# Antibody variants against a DUF1292 domain-containing protein

The target is a DUF1292 domain-containing protein from Peptoniphilaceae.

Target sequence: MQRQLFYDEDGNAVEFIVKAKFSINEIDYVAMVPVDDIEPLVYILKIDLDDNGNEILLGIDDDELEEAIEVYEELIKDKLQ

Starting antibody Fv, with the heavy and light chains each numbered sequentially: VH: EVQLVESGGGLVQPGRSLRLSCAASGFTFSDYRMNWVRQAPGKGLEWVSGINKSGTGTSYADSVQGRFTISRDNGKNSLYLQMNSLRAEDTALYFCAKKEFTSLNTGGLDVWGQGTMVTVSS VL: QSELTQPRSVSGSPGQSVTISCTGSSSFLPLFLRFHWYQQHPGKAPKLLISGNNNRQSGVPDRFSGSKSGNTASLTISGLQAEDEADYYCQSRNYKKKARVFGTGTDVTVL

Predicted complex (target, then binder):
Amino acid sequence: MQRQLFYDEDGNAVEFIVKAKFSINEIDYVAMVPVDDIEPLVYILKIDLDDNGNEILLGIDDDELEEAIEVYEELIKDKLQ
Amino acid sequence: EVQLVESGGGLVQPGRSLRLSCAASGFTFSDYRMNWVRQAPGKGLEWVSGINKSGTGTSYADSVQGRFTISRDNGKNSLYLQMNSLRAEDTALYFCAKKEFTSLNTGGLDVWGQGTMVTVSS
Amino acid sequence: QSELTQPRSVSGSPGQSVTISCTGSSSFLPLFLRFHWYQQHPGKAPKLLISGNNNRQSGVPDRFSGSKSGNTASLTISGLQAEDEADYYCQSRNYKKKARVFGTGTDVTVL
């Protein structure tokens, strides 16, 4: 179970469980849920690289999110089968 | 000051066309998804249409699909709604609304115009 | 028939708490379901209060709070004040239908 740290605007570390990684048109995405969240929502972010070659997570807009949700739902549906 | 100002409303007959405009100021218009939301007199809010920041992705409520066309001109900081084949049920106050961007996709419609009234009547 | 159902009205006395529910139909995707809440006073444009289920907008008093469980969202107004008398709408996205949907609206009355 892969875990990922994300730092919010106040600098608090929030830990996530990675649910899926996938690509659309050579852009990489990660789908994550917060650890210990009573109401687990899925968050989809874009994976990019910083100047040092380290992975960073960027927010995506609504039309990217719609497409990413479709891909994620297909991936999860296949895993459950 | 972040501001949206709608215009182009009026009284029109059924079957006619009308074009609404929304002028944006006080923010980088091209960075944000935009929406039209309408409210019939004495009724609730109804989402009508949305457009992505580049103008290449659009979406419509079932009630207006095929009759209305959303567009934007990022060079003029303007949003448009072309309304064809108007019906009595299209009578409403039409709002222009900006979607906020958040990295975790938690954003709502954070800036609204005052609305422009469209009345479709014989 | 709206895909997001709210009670038609709720009322409370000054200082009391009221809660407005918003329930999505089974066509929504619960794991991606985020609710936004808007306040609308008569003759005014809607104002965003809460985004993403529980994120209070800047300038919105602490007495407004939001939560979500499954396909049901709640807006709670604690310490009700006269200026809270307004219409309230929830809003979400139906990703299967690729549509934004507003709730049926709730008239809050301060007694």
């Amino acid at each position: 179970m892969q875990r990922q740290l994300f730092y919010d605007e106040d600098g608090n570390a929030v830990e996530f469980i990675v649910k899926a990684k996938f690509s659309i048109n050579e852009i990489d995405y990660v789908a994550m849920v917060p650890v210990d969240d009573i109401e687990p929502l899925v968050y989809i972010l874009k994976i990019d690289l910083d100047d040092n070659g380290n992975e960073i997570l960027l927010g995506i807009d609504d039309d990217e999110l719609e497409e990413a949700i479709e891909v994620y739902e297909e991936l999860i549906k296949d895993k459950l089968q | 000051e972040v501001q949206l100002v709608e215009s182009g409303g009026g009284l029109v007959q059924p079957g006619r066309s009308l074009r609404l405009s929304c002028a944006a100021s006080g923010f980088t218009f091209s960075d944000y998804r935009m929406n039209w939301v309408r409210q019939a007199p004495g009724k609730g809010l109804e989402w009508v249409s949305g457009i992505n920041k580049s103008g290449t992705g659009t979406s419509y409520a079932d009630s207006v699909q095929g009759r209305f066309t959303i567009s934007r001109d990022n060079g003029k900081n303007s949003l448009y709604l072309q309304m064809n084949s108007l019906r009595a049920e299209d009578t409403a106050l039409y709002f222009c609304a900006k979607k906020e961007f958040t990295s975790l996709n938690t954003g709502g419609l954070d800036v609204w115009g005052q609305g422009t009234m469209v009345t479709v009547s014989s | 028939q709206s895909e997001l159902t709210q009670p038609r009205s709720v009322s409370g006395s000054p200082g009391q708490s009221v809660t407005i529910s918003c329930t999505g139909s089974s066509s929504f995707l619960p794991l991606f379901l985020r609710f936004h809440w808007y306040q609308q006073h008569p003759g005014k444009a809607p104002k965003l209060l809460i985004s993403g289920n529980n994120n209070r907008q800047s300038g919105v008093p602490d007495r407004f709070s939001g939560s979500k469980s499954g396909n049901t969202a709640s807006l709670t107004i604690s310490g009700l004040q006269a200026e809270d008398e307004a219409d309230y709408y929830c809003q979400s996205r139906n990703y299967k239908k690729k549509a934004r949907v507003f709730g049926t609206g709730t008239d809050v009355t301060v007694l």

All structures and binding effects described here are computed predictions, and none has been measured.

## 1. Light Tyr95→Arg

In the starting design, which is the first baseline, light Tyr95 of CDR-L3 lies against Leu65, Glu66 and Ile69 on a target helix. The affinity of the Tyr95→Arg variant is estimated to be lower than that of the baseline. No reliable structure is obtained. Although arginine complements the acidic surroundings, it may cover leucine and isoleucine less well than an aromatic ring.

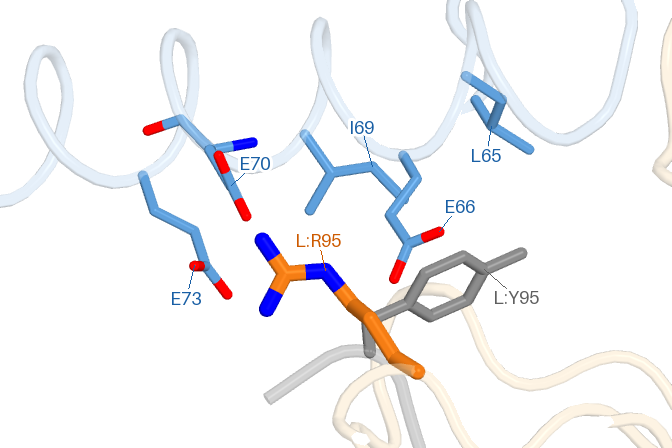
Light Tyr95→Arg, with the old side chain in gray, the new one in orange and target residues, including Leu65, Glu66 and Ile69, in blue. Throughout, dashed lines are the polar contacts of just the one model drawn; the discussion ignores those that don't recur across predictions.

## 2. Light Arg93→Tyr

Light Arg93 in CDR-L3 forms salt bridges with target Asp62 and Glu66. Should it become tyrosine, recognition of the target is predicted to deteriorate. The new contacts are uncertain, so the cost could reflect either the lost charge or the difficulty of accommodating a rigid ring.

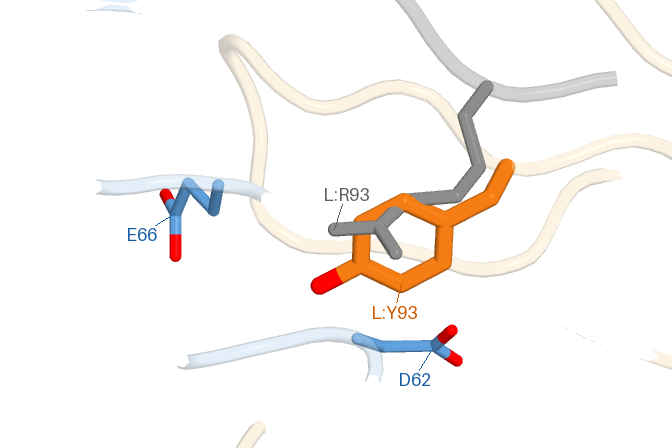
Light Arg93→Tyr with target Asp62 and Glu66.

## 3. Light Lys98→Tyr

Light Lys98, also in CDR-L3, pairs with target Glu70. The modelled grip of the Lys98→Tyr variant loosens. The antibody cannot be placed with confidence, but a flexible, positive side chain plausibly suits this acidic helix better than a neutral aromatic one.

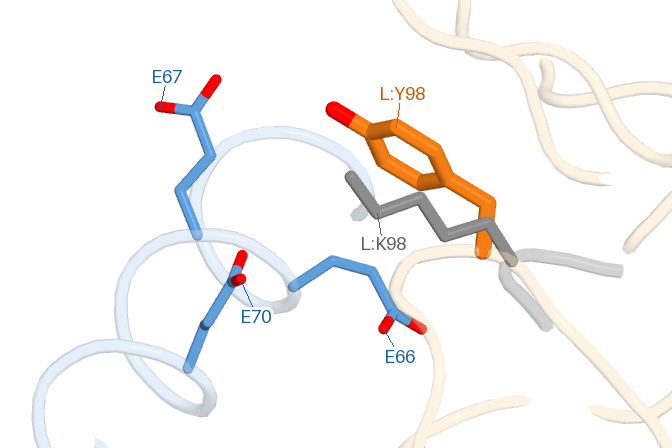
Light Lys98→Tyr with target Glu66, Glu67 and Glu70.

## 4. Heavy Lys99→Asn

Heavy Lys99 in CDR-H3 rests against target Asp62 and forms a salt bridge with it. Computed affinity following Lys99→Asn turns out lower. The bound arrangement is unresolved; asparagine, being shorter and neutral, probably cannot replace the interaction with the carboxylate.

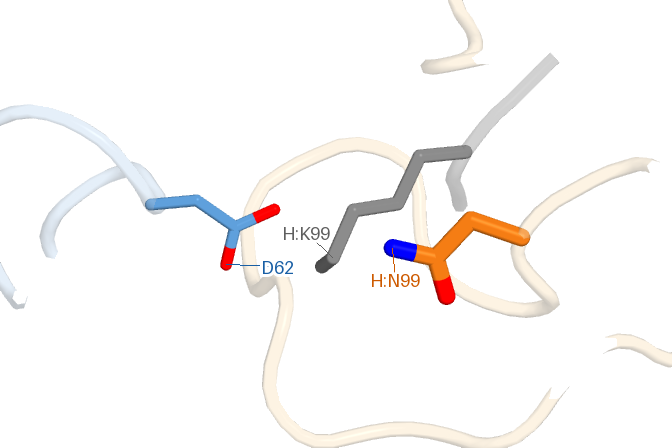
Heavy Lys99→Asn with target Asp62.

## 5. Heavy Leu104→Phe and heavy Asn105→Phe

This design places phenylalanine at adjacent CDR-H3 positions. Heavy Leu104 contacts target Phe6, Tyr43 and Leu45, while heavy Asn105 touches target Leu65. The affinity prediction for the pair is a decline from the baseline. No dependable complex emerges. The rings may crowd the interface, but neither mutation can be blamed individually.

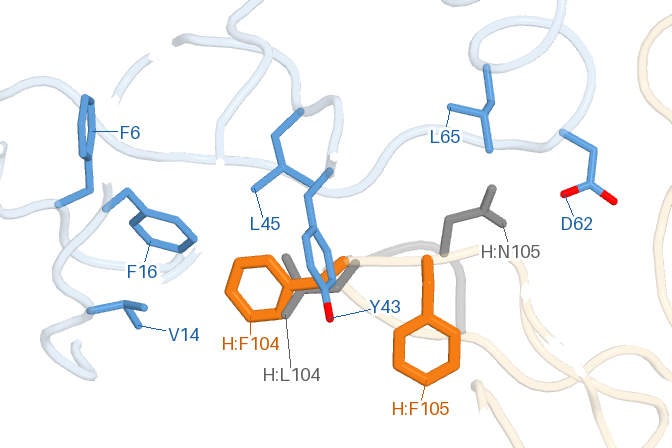
Heavy Leu104→Phe and Asn105→Phe with target residues including Phe6, Tyr43, Leu45 and Leu65.

## 6. Heavy Leu104→Phe and light Leu29→Pro

Heavy Leu104→Phe, facing the same hydrophobic patch, is now combined with light Leu29→Pro in CDR-L1, where leucine grazes target Ile69 and Glu73. This variant's affinity is estimated to fall below the baseline's. Its contacts cannot be assigned. Phenylalanine may be too large at heavy position 104, although it is never tested alone and proline could separately distort CDR-L1.

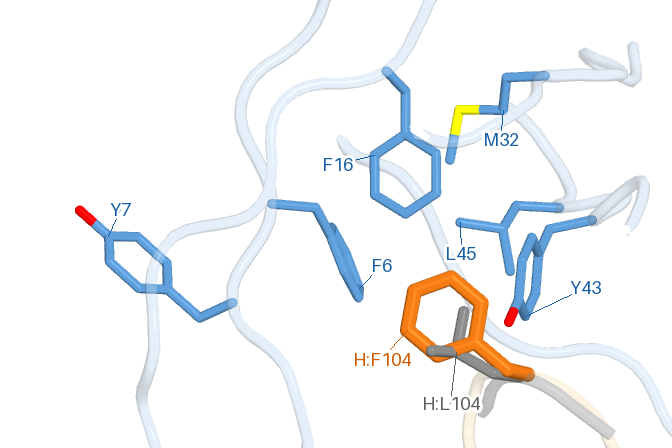
Heavy Leu104→Phe with target residues including Phe6, Phe16, Tyr43 and Leu45.

## 7. Light Arg34→Met

Light Arg34 in CDR-L1 leans on target Leu41 and hydrogen-bonds to the backbone of target Val42. Should methionine replace it, recognition is expected to worsen. There is no trustworthy geometry to inspect. Methionine cannot donate that hydrogen bond, and its flexible chain may not pack well enough to compensate.

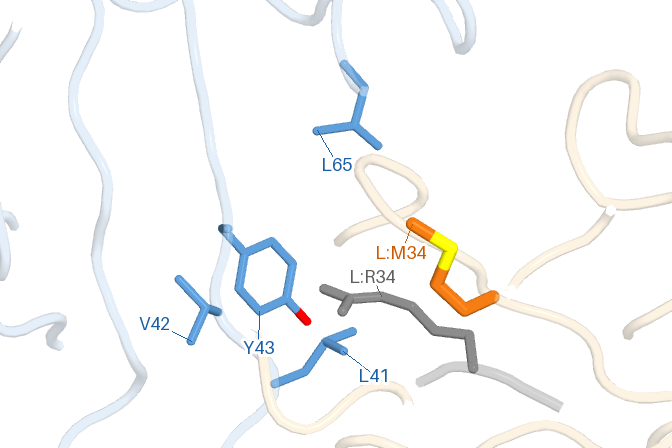
Light Arg34→Met with target Leu41, Val42, Tyr43 and Leu65.

## 8. Heavy Phe101→Gly

Heavy Phe101 in CDR-H3 covers Gly59 and Ile60 in a target loop. The predicted grip of the Phe101→Gly variant weakens, leaving the starting design as the baseline. Its binding mode is uncertain. Besides removing the side chain, glycine frees the backbone, which may make CDR-H3 less able to hold its shape.

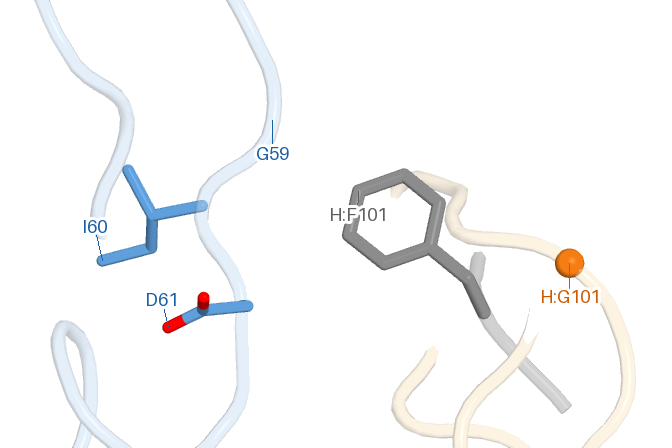
Heavy Phe101→Gly with target Gly59, Ile60 and Asp61.

## 9. Heavy Ser103→Ile

Heavy Ser103 in CDR-H3 makes only glancing contact with target Phe6, Leu45 and Gly59. Predicted affinity following Ser103→Ile turns out higher, and this design becomes the baseline. Isoleucine settles against Phe6 and Leu45 on the target's strands. The larger, nonpolar side chain probably buries hydrophobic surface that serine leaves exposed, extending the patch covered by heavy Leu104.

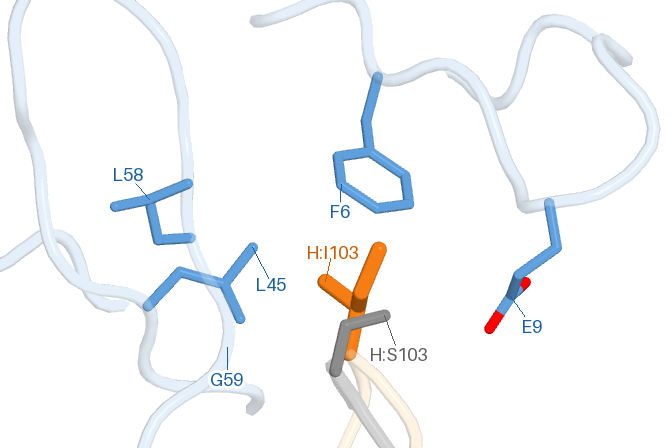
Heavy Ser103→Ile with target residues including Phe6, Glu9 and Leu45.

## 10. Light Leu33→Ile

Light Leu33 in CDR-L1 just brushes target Leu41. The affinity estimate for Leu33→Ile shows no clear departure from the baseline, and leucine is retained. Isoleucine is equally peripheral, which suggests that rearranging the branching here changes little that the target encounters.

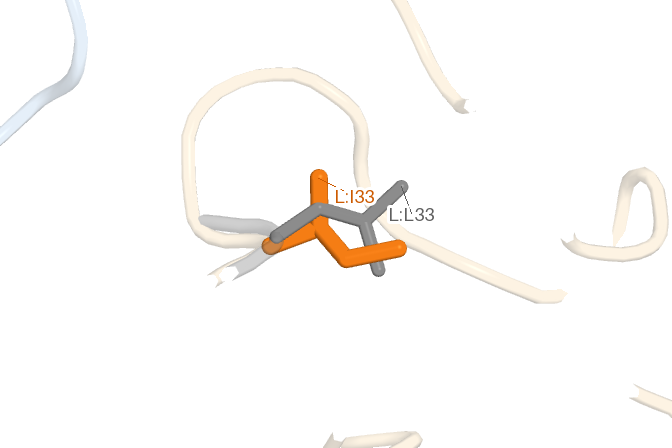
Light Leu33→Ile, with no target residue near enough to be drawn.

## 11. Heavy Gly57→Arg and light Leu29→Asn

Heavy Gly57 in CDR-H2, which scarcely reaches target Asp63, becomes arginine. Light Leu29, at the fringe of target Ile69 and Glu73, becomes asparagine. The variant's affinity is estimated to exceed the baseline's, and both mutations are carried forward.

The arginine lies against Asp63 and the asparagine hydrogen-bonds to Glu73. Meanwhile, light Arg93 loses a hydrogen bond to the backbone of target Asp62, and light Lys98 its salt bridge with target Glu70. Both new residues plausibly suit their acidic neighbors, but their contributions cannot be separated.

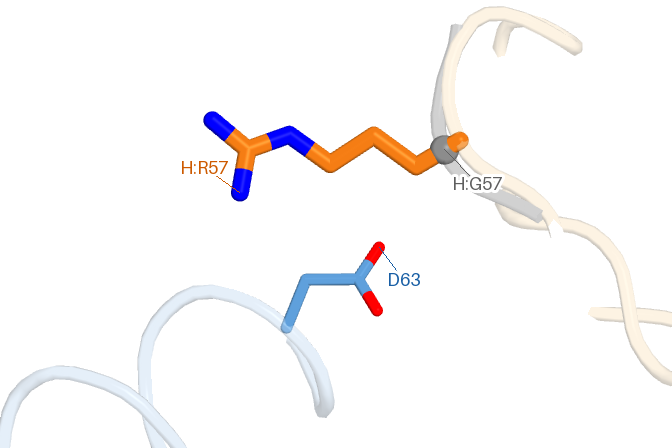
Heavy Gly57→Arg with target Asp63.

## 12. Light Arg34→Ile

In the current baseline, light Arg34 hydrogen-bonds to the backbone of target Val42 and contacts target Tyr43. Should it become isoleucine, recognition is predicted to improve greatly, and this design is the new baseline.

Isoleucine trades those interactions for packing against target Leu41, while heavy Phe101 loses its packing against target Gly59. Hydrophobicity alone seems an insufficient explanation, given the decline with methionine in design 7. A compact, β-branched shape may fit Leu41 better, although the two mutations are made on different baselines.

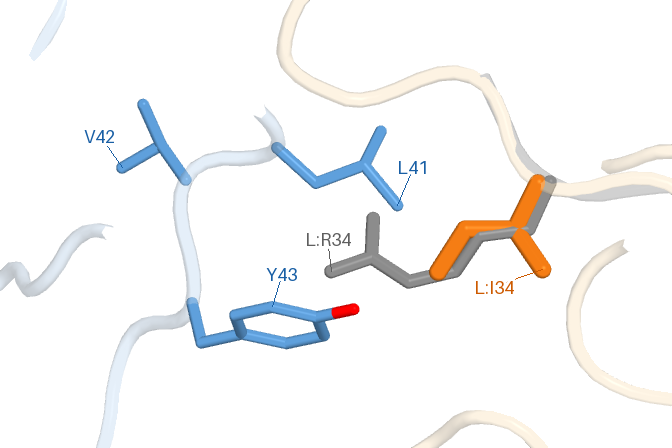
Light Arg34→Ile with target Leu41, Val42 and Tyr43.

## 13. Light Phe32→Gln

Light Phe32 in CDR-L1 nestles among target Val42, Ile44, Ile69 and Tyr72. The modelled grip of the Phe32→Gln variant loosens sharply, so phenylalanine stays. Of these partners, glutamine keeps only Ile69. Light Lys68 in the framework also loses its salt bridge with target Glu39, and light Tyr95 its contacts with target Glu73. The ring probably anchors the light chain in a hydrophobic pocket that a polar amide fills poorly.

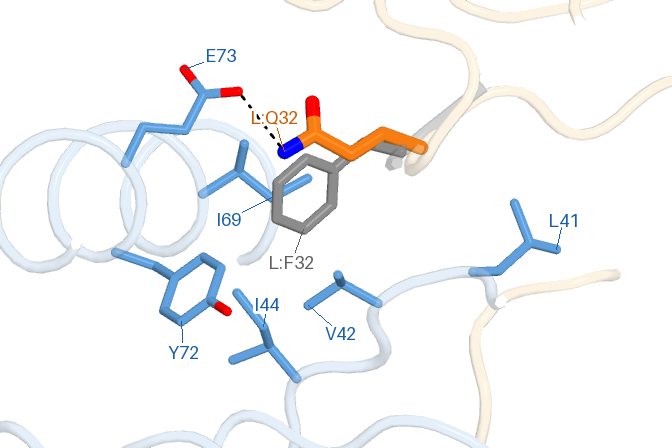
Light Phe32→Gln with target residues including Val42, Ile44, Ile69 and Tyr72.

## 14. Heavy Lys99→Glu and light Leu31→Arg

Heavy Lys99, salt-bridged to target Asp62, becomes glutamate. Light Leu31 in CDR-L1, which touches target Val42 and shares a backbone hydrogen bond with it, becomes arginine. Computed affinity following these mutations turns out far lower, and neither is kept.

The glutamate makes no stable target contact, whereas the arginine preserves the Val42 interactions and adds a salt bridge with target Glu73. The antibody shifts: heavy Arg33 loses packing against target Asp62 and a salt bridge with target Asp63, and the backbone of heavy Ile103 releases target Glu9. Repulsion between the glutamate and Asp62 is a likely cause, consistent with design 4, though the light mutation may contribute.

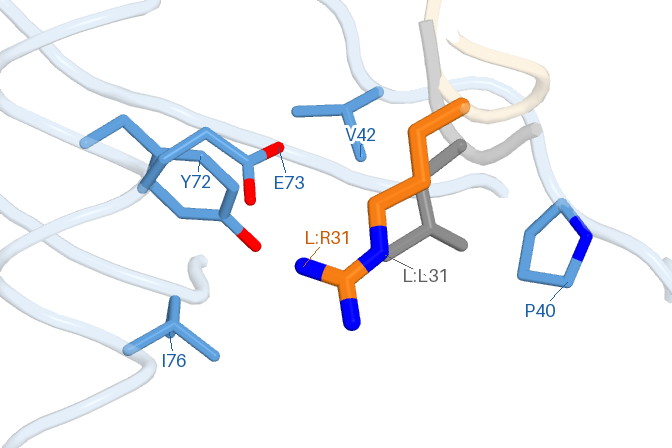
Light Leu31→Arg with target residues including Val42, Tyr72 and Glu73.

## 15. Heavy Asn105→Asp

Heavy Asn105 now hydrogen-bonds to target Asp62 and the backbone of target Ile60, besides touching target Leu65. The affinity prediction for Asn105→Asp is a large decline from the baseline. Aspartate keeps a bond to Ile60 and contacts target Gly59, but gives up Asp62 and Leu65. Heavy Arg33 also loses its salt bridges with target Asp62 and Asp63, although heavy Arg57 gains one with target Asp61. Because size hardly changes, negative charge beside this acidic cluster is the probable cause.

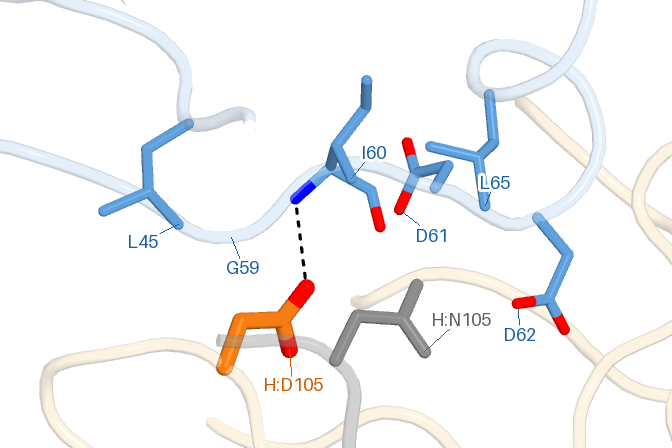
Heavy Asn105→Asp with target residues including Gly59, Ile60, Asp62 and Leu65.

## 16. Heavy Phe101→Asn

By this stage, heavy Phe101 only skims target Glu9. The Phe101→Asn variant's affinity is estimated to be close to that of the baseline, which is retained. Asparagine has no persistent target contact, and light Tyr95 lets go of target Glu73. The ring appears dispensable here. The decline with glycine in design 8 may reflect backbone flexibility, or the ring's closer packing in that baseline.

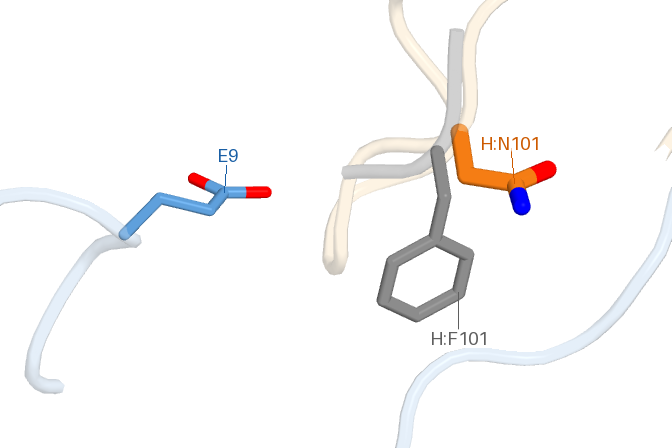
Heavy Phe101→Asn with target Glu9.

## 17. Heavy Asn105→Ala

Heavy Asn105 links CDR-H3 to target Ile60, Asp62 and Leu65. Should alanine replace it, recognition is expected to deteriorate severely, so asparagine remains. Alanine loses the hydrogen bonds and hardly reaches Leu65, while heavy Phe101 regains contact with target Gly59. Together with design 15, this suggests that the site needs a neutral side chain able to donate hydrogen bonds.

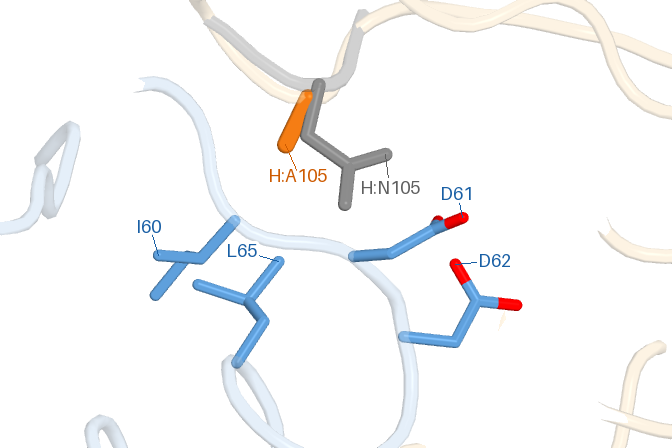
Heavy Asn105→Ala with target Ile60, Asp61, Asp62 and Leu65.

## 18. Light Arg93→Thr

Light Arg93 still lies against target Asp62 and forms a salt bridge with it. The predicted grip of the Arg93→Thr variant neither tightens nor loosens appreciably, and the baseline stands. Threonine makes no lasting target contact, and light Tyr95 exchanges target Glu73 for Leu65. Other basic residues around Asp62 may make this salt bridge redundant. The tyrosine result in design 2 could therefore reflect bulk, or the different baseline.

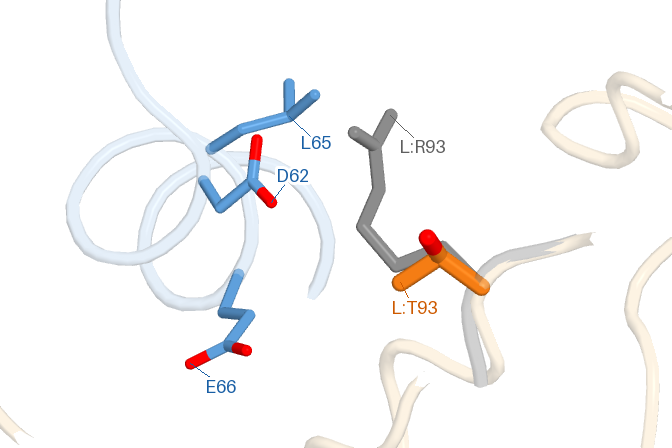
Light Arg93→Thr with target Asp62, Leu65 and Glu66.

## Final design and target preferences

Design 12 ranks best overall and is predicted to bind far better than the starting design, with a confidently modelled interface. It carries heavy Gly57→Arg, heavy Ser103→Ile, light Leu29→Asn and light Arg34→Ile.

Final sequence: VH: EVQLVESGGGLVQPGRSLRLSCAASGFTFSDYRMNWVRQAPGKGLEWVSGINKSGTRTSYADSVQGRFTISRDNGKNSLYLQMNSLRAEDTALYFCAKKEFTILNTGGLDVWGQGTMVTVSS VL: QSELTQPRSVSGSPGQSVTISCTGSSSFNPLFLIFHWYQQHPGKAPKLLISGNNNRQSGVPDRFSGSKSGNTASLTISGLQAEDEADYYCQSRNYKKKARVFGTGTDVTVL

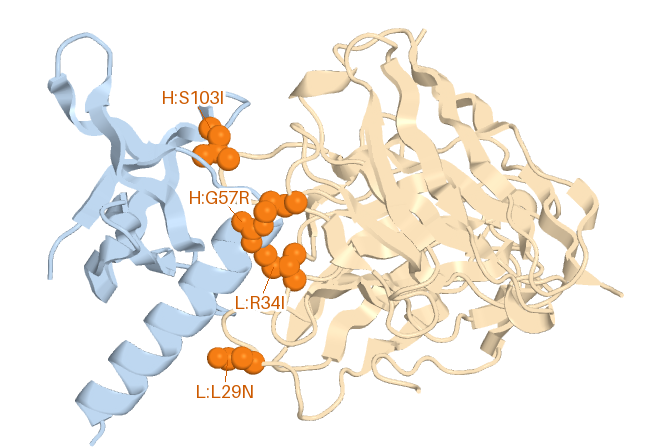
The final complex, with the target in pale blue, the antibody in pale orange and side chains that differ from the start as orange spheres.

The predictions favor closely fitted hydrophobic side chains on the target's nonpolar surfaces. These are an aromatic ring at light 32 for the pocket around target Ile44, isoleucine at light 34 against target Leu41, and branched aliphatic residues at heavy 103 and 104 over target Phe6 and Leu45. Light Tyr95 covers the helix at target Ile69, and the backbone of light Leu31 pairs with target Val42.

Around target Asp61, Asp62 and Asp63, the predictions favor positive charge and hydrogen-bond donors, most clearly lysine at heavy 99 and asparagine at heavy 105. Heavy Arg33 and light Arg100 add salt bridges but are untested. Further along the acidic helix, lysine is preferred to tyrosine at light 98. Heavy Arg57 and light Asn29 are supported only as a pair.

The predictions disfavor negative charge near target Asp62, removal of the amide at heavy 105 and a polar replacement for light Phe32. Designs that add aromatic rings to CDR-L3 or CDR-H3 also rank lower, as do those with glycine at heavy 101 or methionine at light 34. In the later baselines, light Ile33, heavy Asn101 and light Thr93 are tolerated without predicted gain.